Nanobody variants against the YcfA-like protein from Microvirga

Target sequence, which may be one domain of the protein: MSDAKLTQQSEALEHCGYQIRLIQSGSEWMAFVARPKQRPTLIMAPDREAVTAKAKEWIAAQLTSTNDR

Starting nanobody (VHH): EVQLVESGGGLVQPGGSLTLSCAASGFSVSDVIPAWYRQAPGKKRELVAGIDFDLNTNYMDSVKGRFTISRDNAKNSVYLQMNSLRAEDTAVYYCATYHVTVTDYSFDFSELWGQGTLVTVSS

Predicted starting complex, target first:
């Protein structure tokens, strides 16, 4: 592990118990989204607001699908 | 030794198709998140497509419906099928993988990149 694993636009958010890692990649944005201890899903969008919104929508969908138990 | 080797680039006319391949060695593609990037001369590298551990695919808007990313675990390879190519798709295309290390509080990732393969779309 590098001592300062820092990307220029990397930031971490939390939403409803999920970790969201935002990374700017040129003209696109990525979000890696996961619960703690779980492997992330990948979400892409053309700007930071859009990728954050998609990440939150994806999280909401996961929480809804688990209610059927 | 871990590496990614791209192939399949070339010269194609507008409206044509190409399939890019990315062969992984030294690790399994099922353990990573593959992505394709491209970089046109004088422009920033941009994320084109990605595929996650659940095989959900993501694409930049300008390529949706034309490009398809896929993963073949048996061949330890990642593919990008490019259809209906346009002049603005001309770029060096890079295969990248994100190896994810999950912790109790977050996750970290490290990236591995191929050498790139040139796609030229010109009449």
């Amino acid at each position: 592990m590098s001592d300062a694993k820092l990307t220029q636009q990397s930031e971490a958010l939390e939403h409803c118990g999920y970790q969201i890692r935002l990374i700017q990649s040129g003209s696109e944005w990525m979000a890696f989204v996961a619960r703690p201890k779980q492997r992330p899903t990948l979400i892409m969008a053309p700007d930071r607001e859009a990728v954050t919104a998609k990440a939150k929508e994806w999280i909401a969908a996961q929480l809804t699908s688990t209610n059927d138990r | 030794e871990v590496q990614l080797v791209e192939s399949g680039g070339g010269l194609v006319q507008p409206g044509g198709s190409l399939t890019l391949s990315c062969a992984a060695s030294g690790f399994s593609v099922s353990d990573v998140i593959p992505a394709w990037y491209r970089q046109a001369p004088g422009k920033k590298r941009e994320l084109v497509a990605g595929i996650d551990f659940d095989l959900n695919t993501n694409y930049m808007d300008s390529v949706k419906g034309r490009f398809t990313i896929s993963r073949d675990n048996a061949k330890n390879s990642v593919y990008l099928q490019m259809n209906s190519l346009r002049a603005e798709d001309t770029a060096v295309y890079y295969c990248a993988t994100y190896h994810v290390t999950v912790t109790d509080y977050s996750f970290d990732f490290s990236e591995l990149w191929g050498q790139g393969t040139l796609v030229t779309v010109s009449s």

The site is a group of target strands and their connecting loops. Binder Ile33, Tyr98 and Phe107 gather around target Phe32, while Asp52 and Asn58 in CDR2 hydrogen-bond to the backbone of the target strand carrying Leu42. CDR3 also reaches the target loop around Lys37, and framework Leu47 rests on target Glu28, Met30 and Met44. Numbering is sequential along each chain and follows no antibody scheme.

All structures and effects on binding come from computational prediction, and none is measured. Each round is compared with the template, the best design up to that point.

1. When p.Ile33Leu + p.Asp52Gln is applied, binding to the target is expected to weaken. In the template, Ile33 in CDR1 lies against target Phe32, and Asp52 in CDR2 touches target Leu42 and hydrogen-bonds to its backbone. The variant cannot be placed reliably on the target, so its contacts offer no explanation, and neither substitution can be blamed alone. The starting design remains the template.

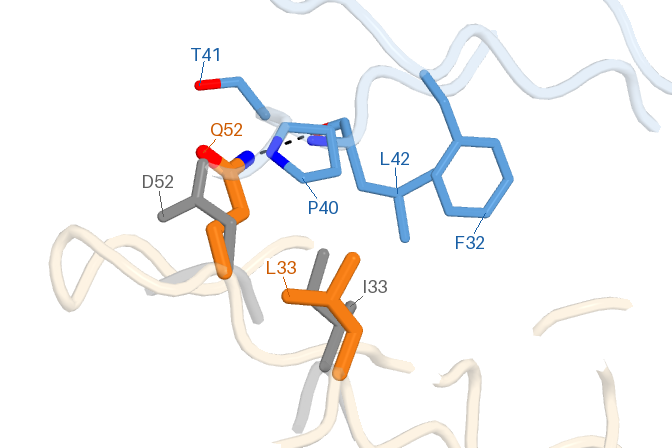
The p.Ile33Leu + p.Asp52Gln substitutions near target Phe32 and Leu42, with old side chains gray, new ones orange and target residues blue. Dashes in these pictures mark polar contacts in a single prediction; a bond that most other predictions lack is treated as absent in the text.

2. The predicted outcome of p.Phe53Tyr + p.Phe109Tyr is better engagement of the target. In CDR2, Tyr53 keeps the contact with target Arg39 and adds Pro40. In CDR3, Tyr109 stays on target Arg21 and Ile23, reaches Ser10 and hydrogen-bonds to the Gln8 backbone. Binder Val100 gains target Phe32, although binder Thr103 loses its backbone bond to target Lys37. The hydroxyls plausibly suit these partly polar surroundings, but their contributions are not separated here. Both substitutions enter the template.

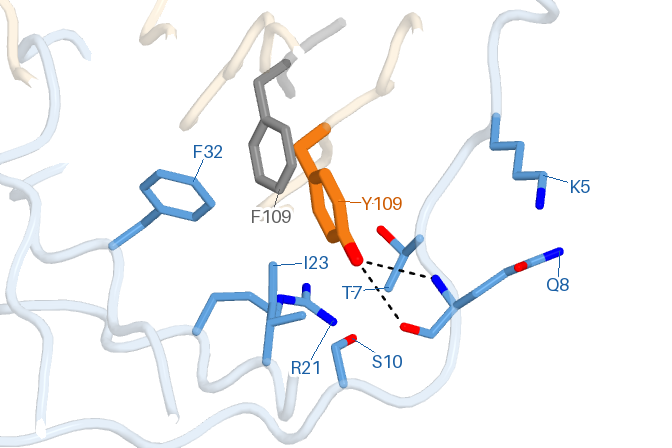
The p.Phe109Tyr substitution among target Gln8, Ser10, Arg21 and Ile23.

3. Introduce p.Glu111Val and the result is an improvement in predicted binding. Neither residue at this CDR3 position holds a stable contact with the target, and the gain elsewhere is between binder Asn58 and target Ile43. The contacts do not really explain the result, though shedding a charge near the interface may lower the cost of displacing water. Val111 is carried forward.

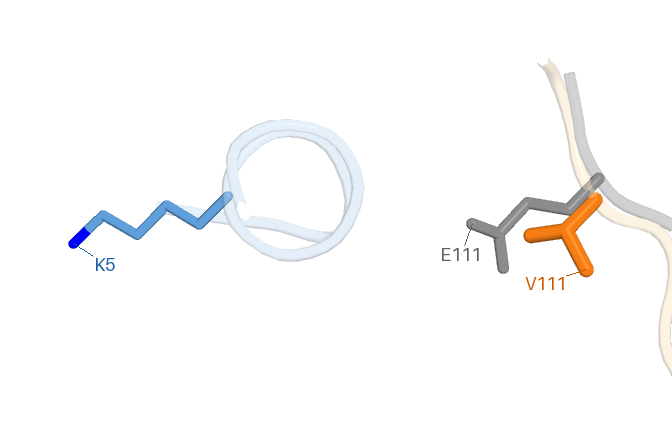
The p.Glu111Val substitution, shown with target Lys5.

4. Compared with the template, the p.Tyr109Ile variant is predicted to bind better. Tyr109 lies against target Ser10, Arg21 and Ile23, whereas Ile109 meets Gln8, Arg21 and Phe32 and forms a backbone-to-backbone hydrogen bond with Gln8. Similar bonds appear between binder Val111 and target Leu6, and between binder Leu47 and target Ser25, while binder Phe107 loses its bond to target Arg21. Beta-branched residues favor an extended backbone, so isoleucine may help CDR3 pair with the target's N-terminal segment. Ile109 joins the template.

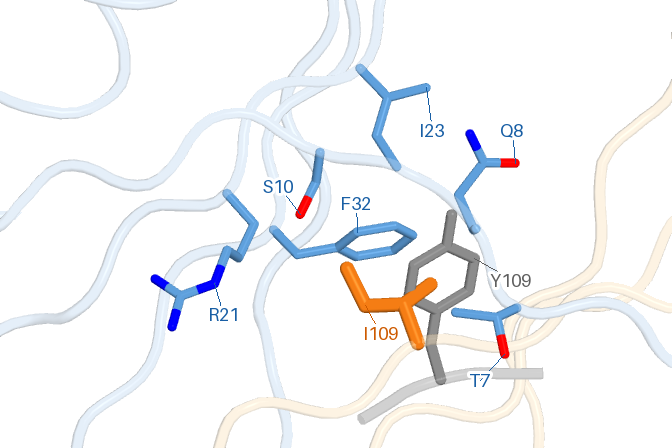
The p.Tyr109Ile substitution beside target Gln8, Arg21, Ile23 and Phe32.

5. With p.Tyr53Phe applied, modelled binding weakens. Phe53 touches target Arg39 and Pro40 just as tyrosine does, but CDR3 shifts: binder Val100 leaves target Phe32, and binder Val102 trades its packing against target Ala34 and Pro36 for Lys37 and Gln38. This reversal isolates the hydroxyl, which seems to help indirectly, perhaps through the seating of the target loop. Tyr53 stays.

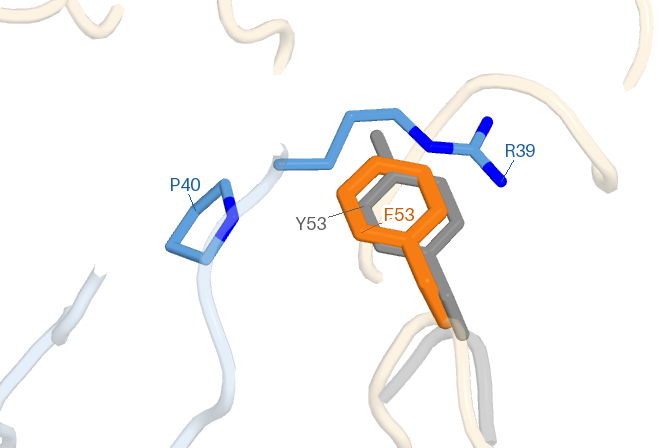
The p.Tyr53Phe substitution next to target Arg39 and Pro40.

6. The computed outcome of p.Tyr53Phe + p.Phe107Ile is a large loss of engagement. Position 53 keeps its partners. In CDR3, Phe107 spans target Gln19, Arg21, Phe32 and Ala34; Ile107 gives up Ala34, adds Ile20 and hydrogen-bonds through its backbone to Gln19 and Arg21. The backbone bonds from binder Leu47 to target Ser25 and from binder Ile109 to target Gln8 disappear, which may outweigh those gains. Neither substitution is kept.

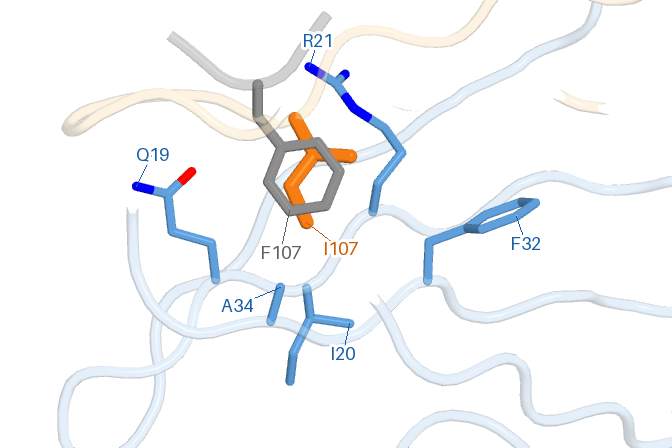
The p.Phe107Ile substitution with target Gln19, Ile20, Arg21, Phe32 and Ala34.

7. Introduce p.Tyr53Ala + p.Phe107Gln and predicted binding declines. Ala53 retains target Arg39 but no longer reaches Pro40. Gln107 touches and hydrogen-bonds to target Gln19, abandoning Arg21, Phe32 and Ala34, and the framework loses bonds to target Ser25 and Ser27. Reduced nonpolar coverage is a plausible cause, although the cost cannot be divided between the two positions. The template is unchanged.

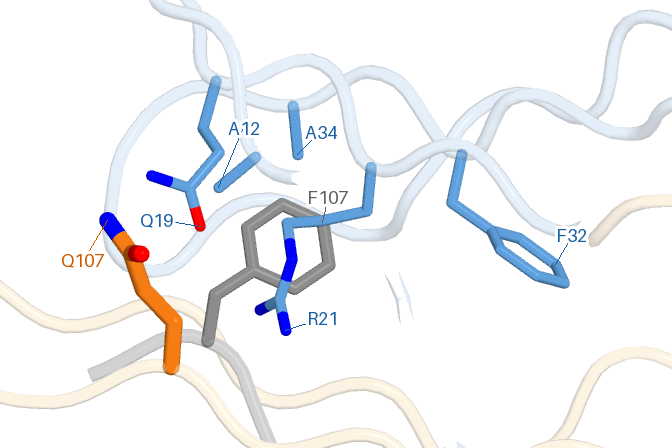
The p.Phe107Gln substitution near target Gln19, Arg21, Phe32 and Ala34.

8. Set against the template, the p.Val102Thr + p.Phe107Leu variant is predicted to bind worse. Val102 in CDR3 rests on target Ala34 and Pro36 and shares a backbone bond with Lys37. The more polar Thr102 sits against Pro36 and Lys37, bonding to the target backbone at Lys37 and Gln38. Leu107 holds target Gln19 and Arg21 but loses Phe32 and Ala34. The added polar contacts apparently do not make up for the other changes, and the pair is dropped.

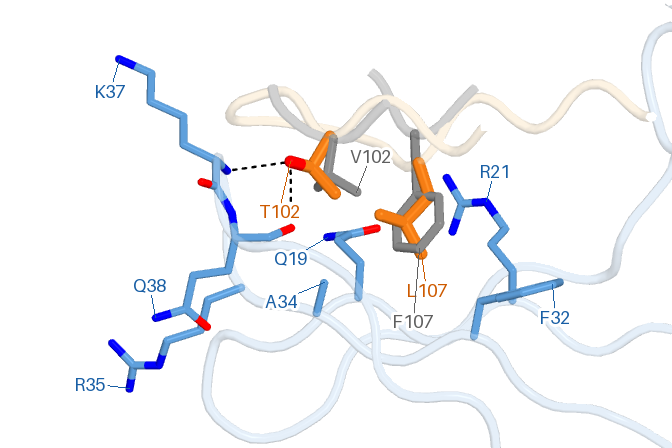
The p.Val102Thr + p.Phe107Leu substitutions with target Gln19, Arg21, Ala34, Lys37 and Gln38.

9. When p.Phe107Ile is applied alone, binding is expected to weaken sharply. As in round 6, isoleucine exchanges target Ala34 for Ile20 and bonds through its backbone to Gln19 and Arg21. Farther off, binder Glu46 and Leu47 lose their hydrogen bonds to target Ser27 and Ser25, respectively, suggesting a shift in how the nanobody sits. The substitution is therefore costly even with Tyr53 present, and Phe107 stays.

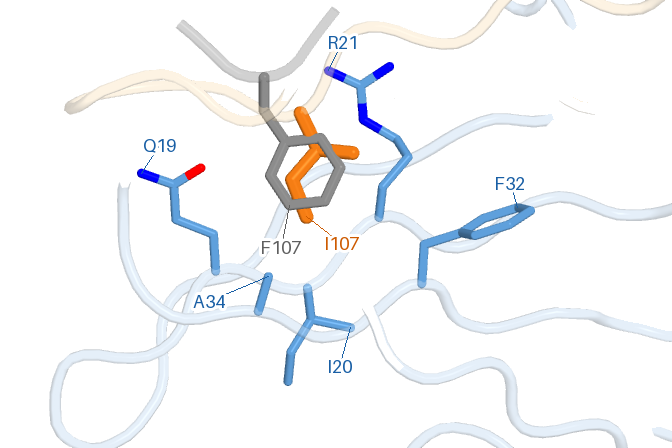
The p.Phe107Ile substitution beside target Gln19, Ile20, Arg21, Phe32 and Ala34.

10. For p.Gly50Ile + p.Asp52Met, the predicted outcome is a loss of engagement. Gly50 in CDR2 only grazes target Leu42 and Met44, and Ile50 makes fuller contact with Leu42. Met52 lies against target Thr41 and Leu42 but lacks the aspartate's hydrogen bond to the backbone. Framework bonds to target Ser25 and Ser27 also go. Nonpolar bulk seems a poor exchange for a polar partner along this strand, and the template stands.

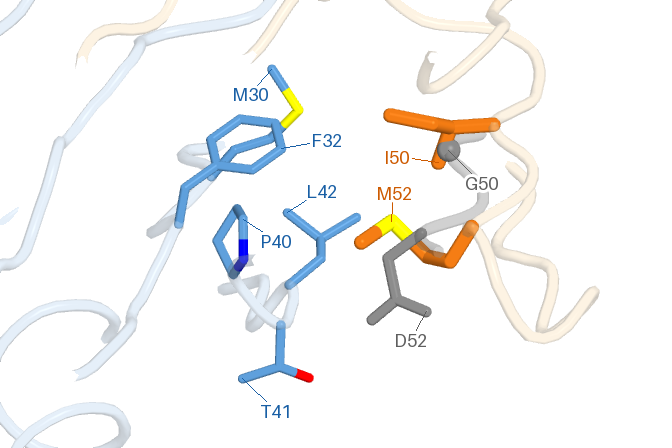
The p.Gly50Ile + p.Asp52Met substitutions near target Met30, Phe32, Thr41 and Leu42.

11. Introduce p.Phe107Leu by itself and computed binding falls steeply. Leucine keeps target Gln19, Arg21 and Phe32 and adds a hydrogen bond from its backbone to Arg21, but misses Ala34. Binder Val102 also loses its backbone bond to target Lys37. Leucine may fit less well than the flat ring, though these modest changes hardly account for so large a decline. It is not adopted.

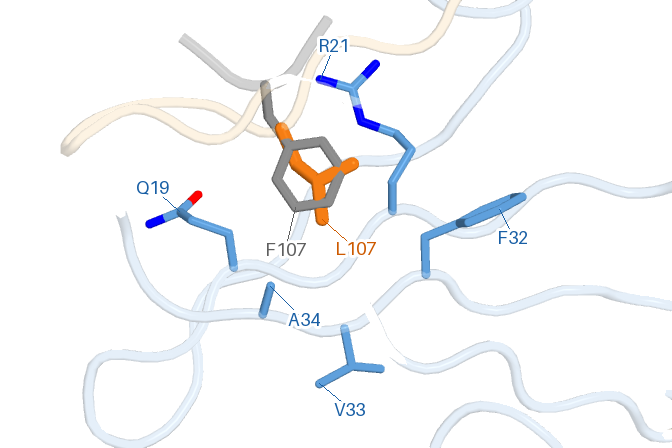
The p.Phe107Leu substitution among target Gln19, Arg21, Phe32 and Ala34.

12. The p.Asp52Gly + p.Val111Asp variant is judged far worse than the template in predicted binding. Gly52 loses the hydrogen bond to target Leu42 and scarcely reaches that residue. Asp111 touches target Leu6 but no longer pairs with its backbone, and binder Tyr98 loses target Gln8. Separate attachments to the target backbone are thus disturbed together, and either could drive the result. Both substitutions are discarded.

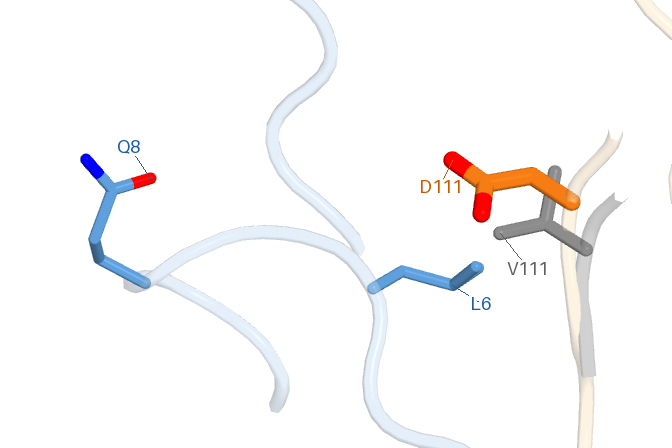
The p.Val111Asp substitution beside target Leu6 and Gln8.

13. When p.Ser30Pro + p.Asp52Leu is applied, modelled binding becomes much weaker. Binder position 30, in CDR1, only brushes target Arg39 as either serine or proline. Leu52 contacts target Thr41 and Leu42, but its side chain cannot hydrogen-bond, and framework bonds to target Ser25 and Ser27 are lost again. This fits a preference for Asp52, although proline may also constrain CDR1 unfavorably. The template is retained.

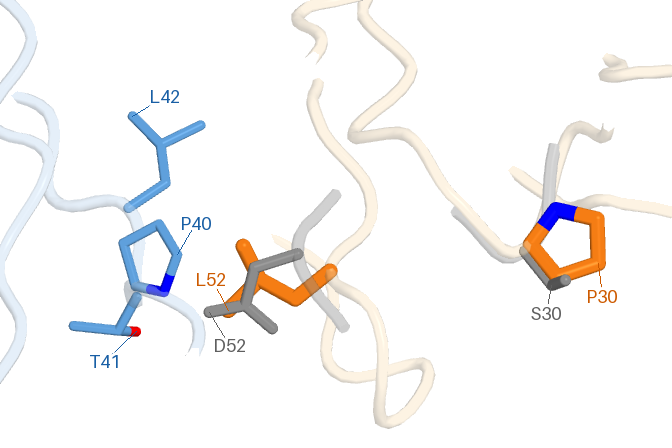
The p.Ser30Pro + p.Asp52Leu substitutions with target Pro40, Thr41 and Leu42.

14. The expected outcome of p.Tyr53Phe + p.Leu112Asn is a large loss of engagement. Phe53 keeps target Arg39 and Pro40, with the same CDR3 rearrangement as in round 5. Leu112, at the end of CDR3, lies against target Ala4 and Lys5, whereas Asn112 keeps only Lys5. Since p.Tyr53Phe alone costs less, a nonpolar side chain at 112 probably helps hold the target's N-terminal segment. Neither change goes forward.

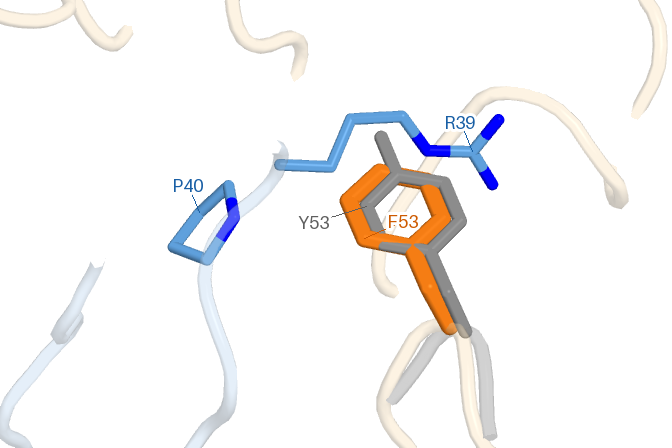
The p.Tyr53Phe substitution, shown with target Arg39 and Pro40.

15. Introduce p.Asp104Thr and there is no clear shift in predicted binding. Asp104 in CDR3 forms a salt bridge with target Lys37, while Thr104 merely skims Pro36 and Lys37. The backbone of binder Ser30 gains a hydrogen bond to target Arg39. Either the salt bridge contributes little, as is common for pairs exposed to water, or the new bond compensates. The template keeps Asp104.

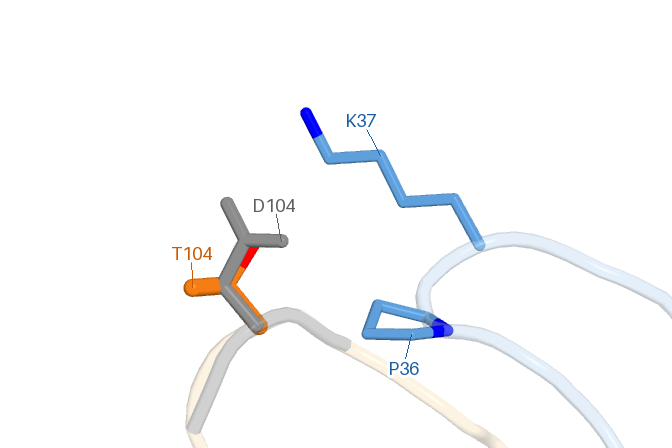
The p.Asp104Thr substitution next to target Pro36 and Lys37.

16. Compared with the template, the p.Phe107Val variant has roughly equivalent predicted binding. Valine keeps target Gln19 and Arg21 but loses Phe32 and Ala34, while binder Val102 gains target Gln19. Losing the ring or the Ala34 contact therefore cannot by itself explain the isoleucine and leucine results. The smaller valine may leave CDR3 room to adjust, but the contacts do not settle this. Phe107 remains.

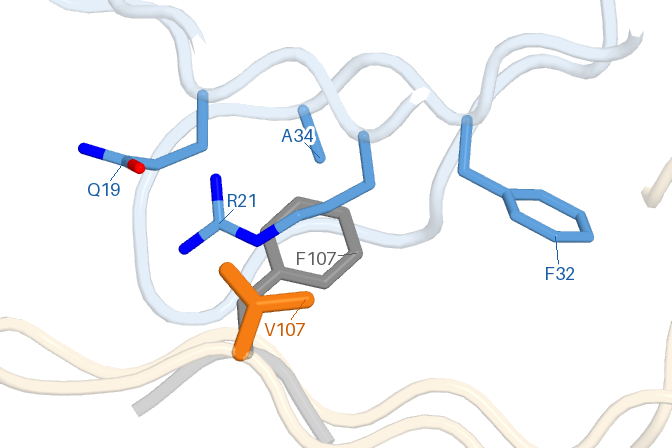
The p.Phe107Val substitution near target Gln19, Arg21, Phe32 and Ala34.

17. When p.Val100Ile is applied, binding is expected to stay about the same. Both side chains at this CDR3 position touch target Phe32 and Pro40, although binder Val102 loses target Pro36 in the variant. The nonpolar patch appears to accept the extra carbon without rewarding it, so Val100 is kept.

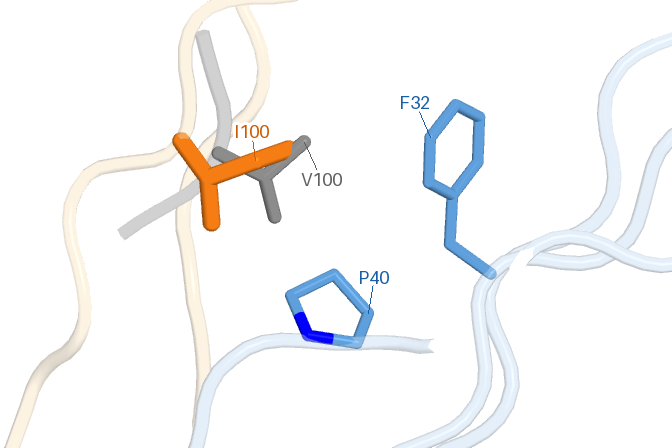
The p.Val100Ile substitution beside target Phe32 and Pro40.

The best design overall is the template from round 4, carrying p.Phe53Tyr + p.Phe109Ile + p.Glu111Val relative to the start. Its predicted binding is far better than that of the starting nanobody, and its interface is modelled with confidence.

Final sequence: EVQLVESGGGLVQPGGSLTLSCAASGFSVSDVIPAWYRQAPGKKRELVAGIDYDLNTNYMDSVKGRFTISRDNAKNSVYLQMNSLRAEDTAVYYCATYHVTVTDYSFDISVLWGQGTLVTVSS

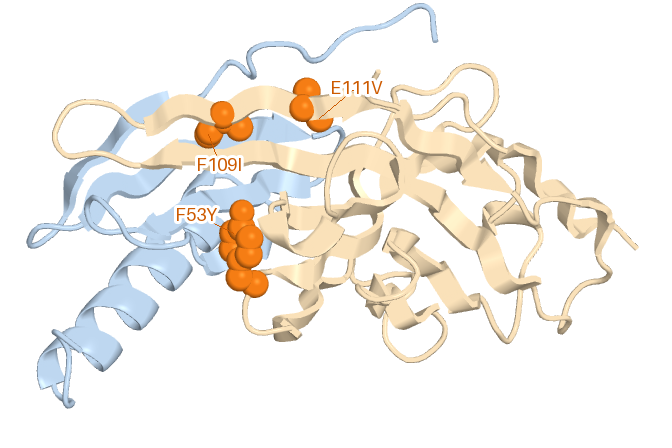
The whole final complex, with the target pale blue, the binder pale orange and side chains that differ from the start as orange spheres.

The predictions favor a binder that covers the nonpolar surface around target Phe32 and hydrogen-bonds to the target backbone nearby. Binder Ile33, Tyr98, Val100, Phe107 and Ile109 supply the cover. Uncharged, beta-branched Ile109 and Val111 pair with target Gln8 and Leu6, and a nonpolar residue at binder position 112 appears to support them. In CDR2, tyrosine is preferred to phenylalanine at 53, while the short polar side chains of Asp52 and Asn58 suit the target backbone around Leu42. Framework bonds to target Ser25 and Ser27 are worth preserving, since many poorer variants lose some of them.

The clearest substitutions to avoid are isoleucine and leucine at binder position 107, although valine is tolerated there. Acidic residues at 111 are also disfavored. Every variant replacing Asp52 has weaker predicted binding, though each carries a second substitution. Threonine at 104 and isoleucine at 100 make little computed difference, so those positions appear to allow some latitude.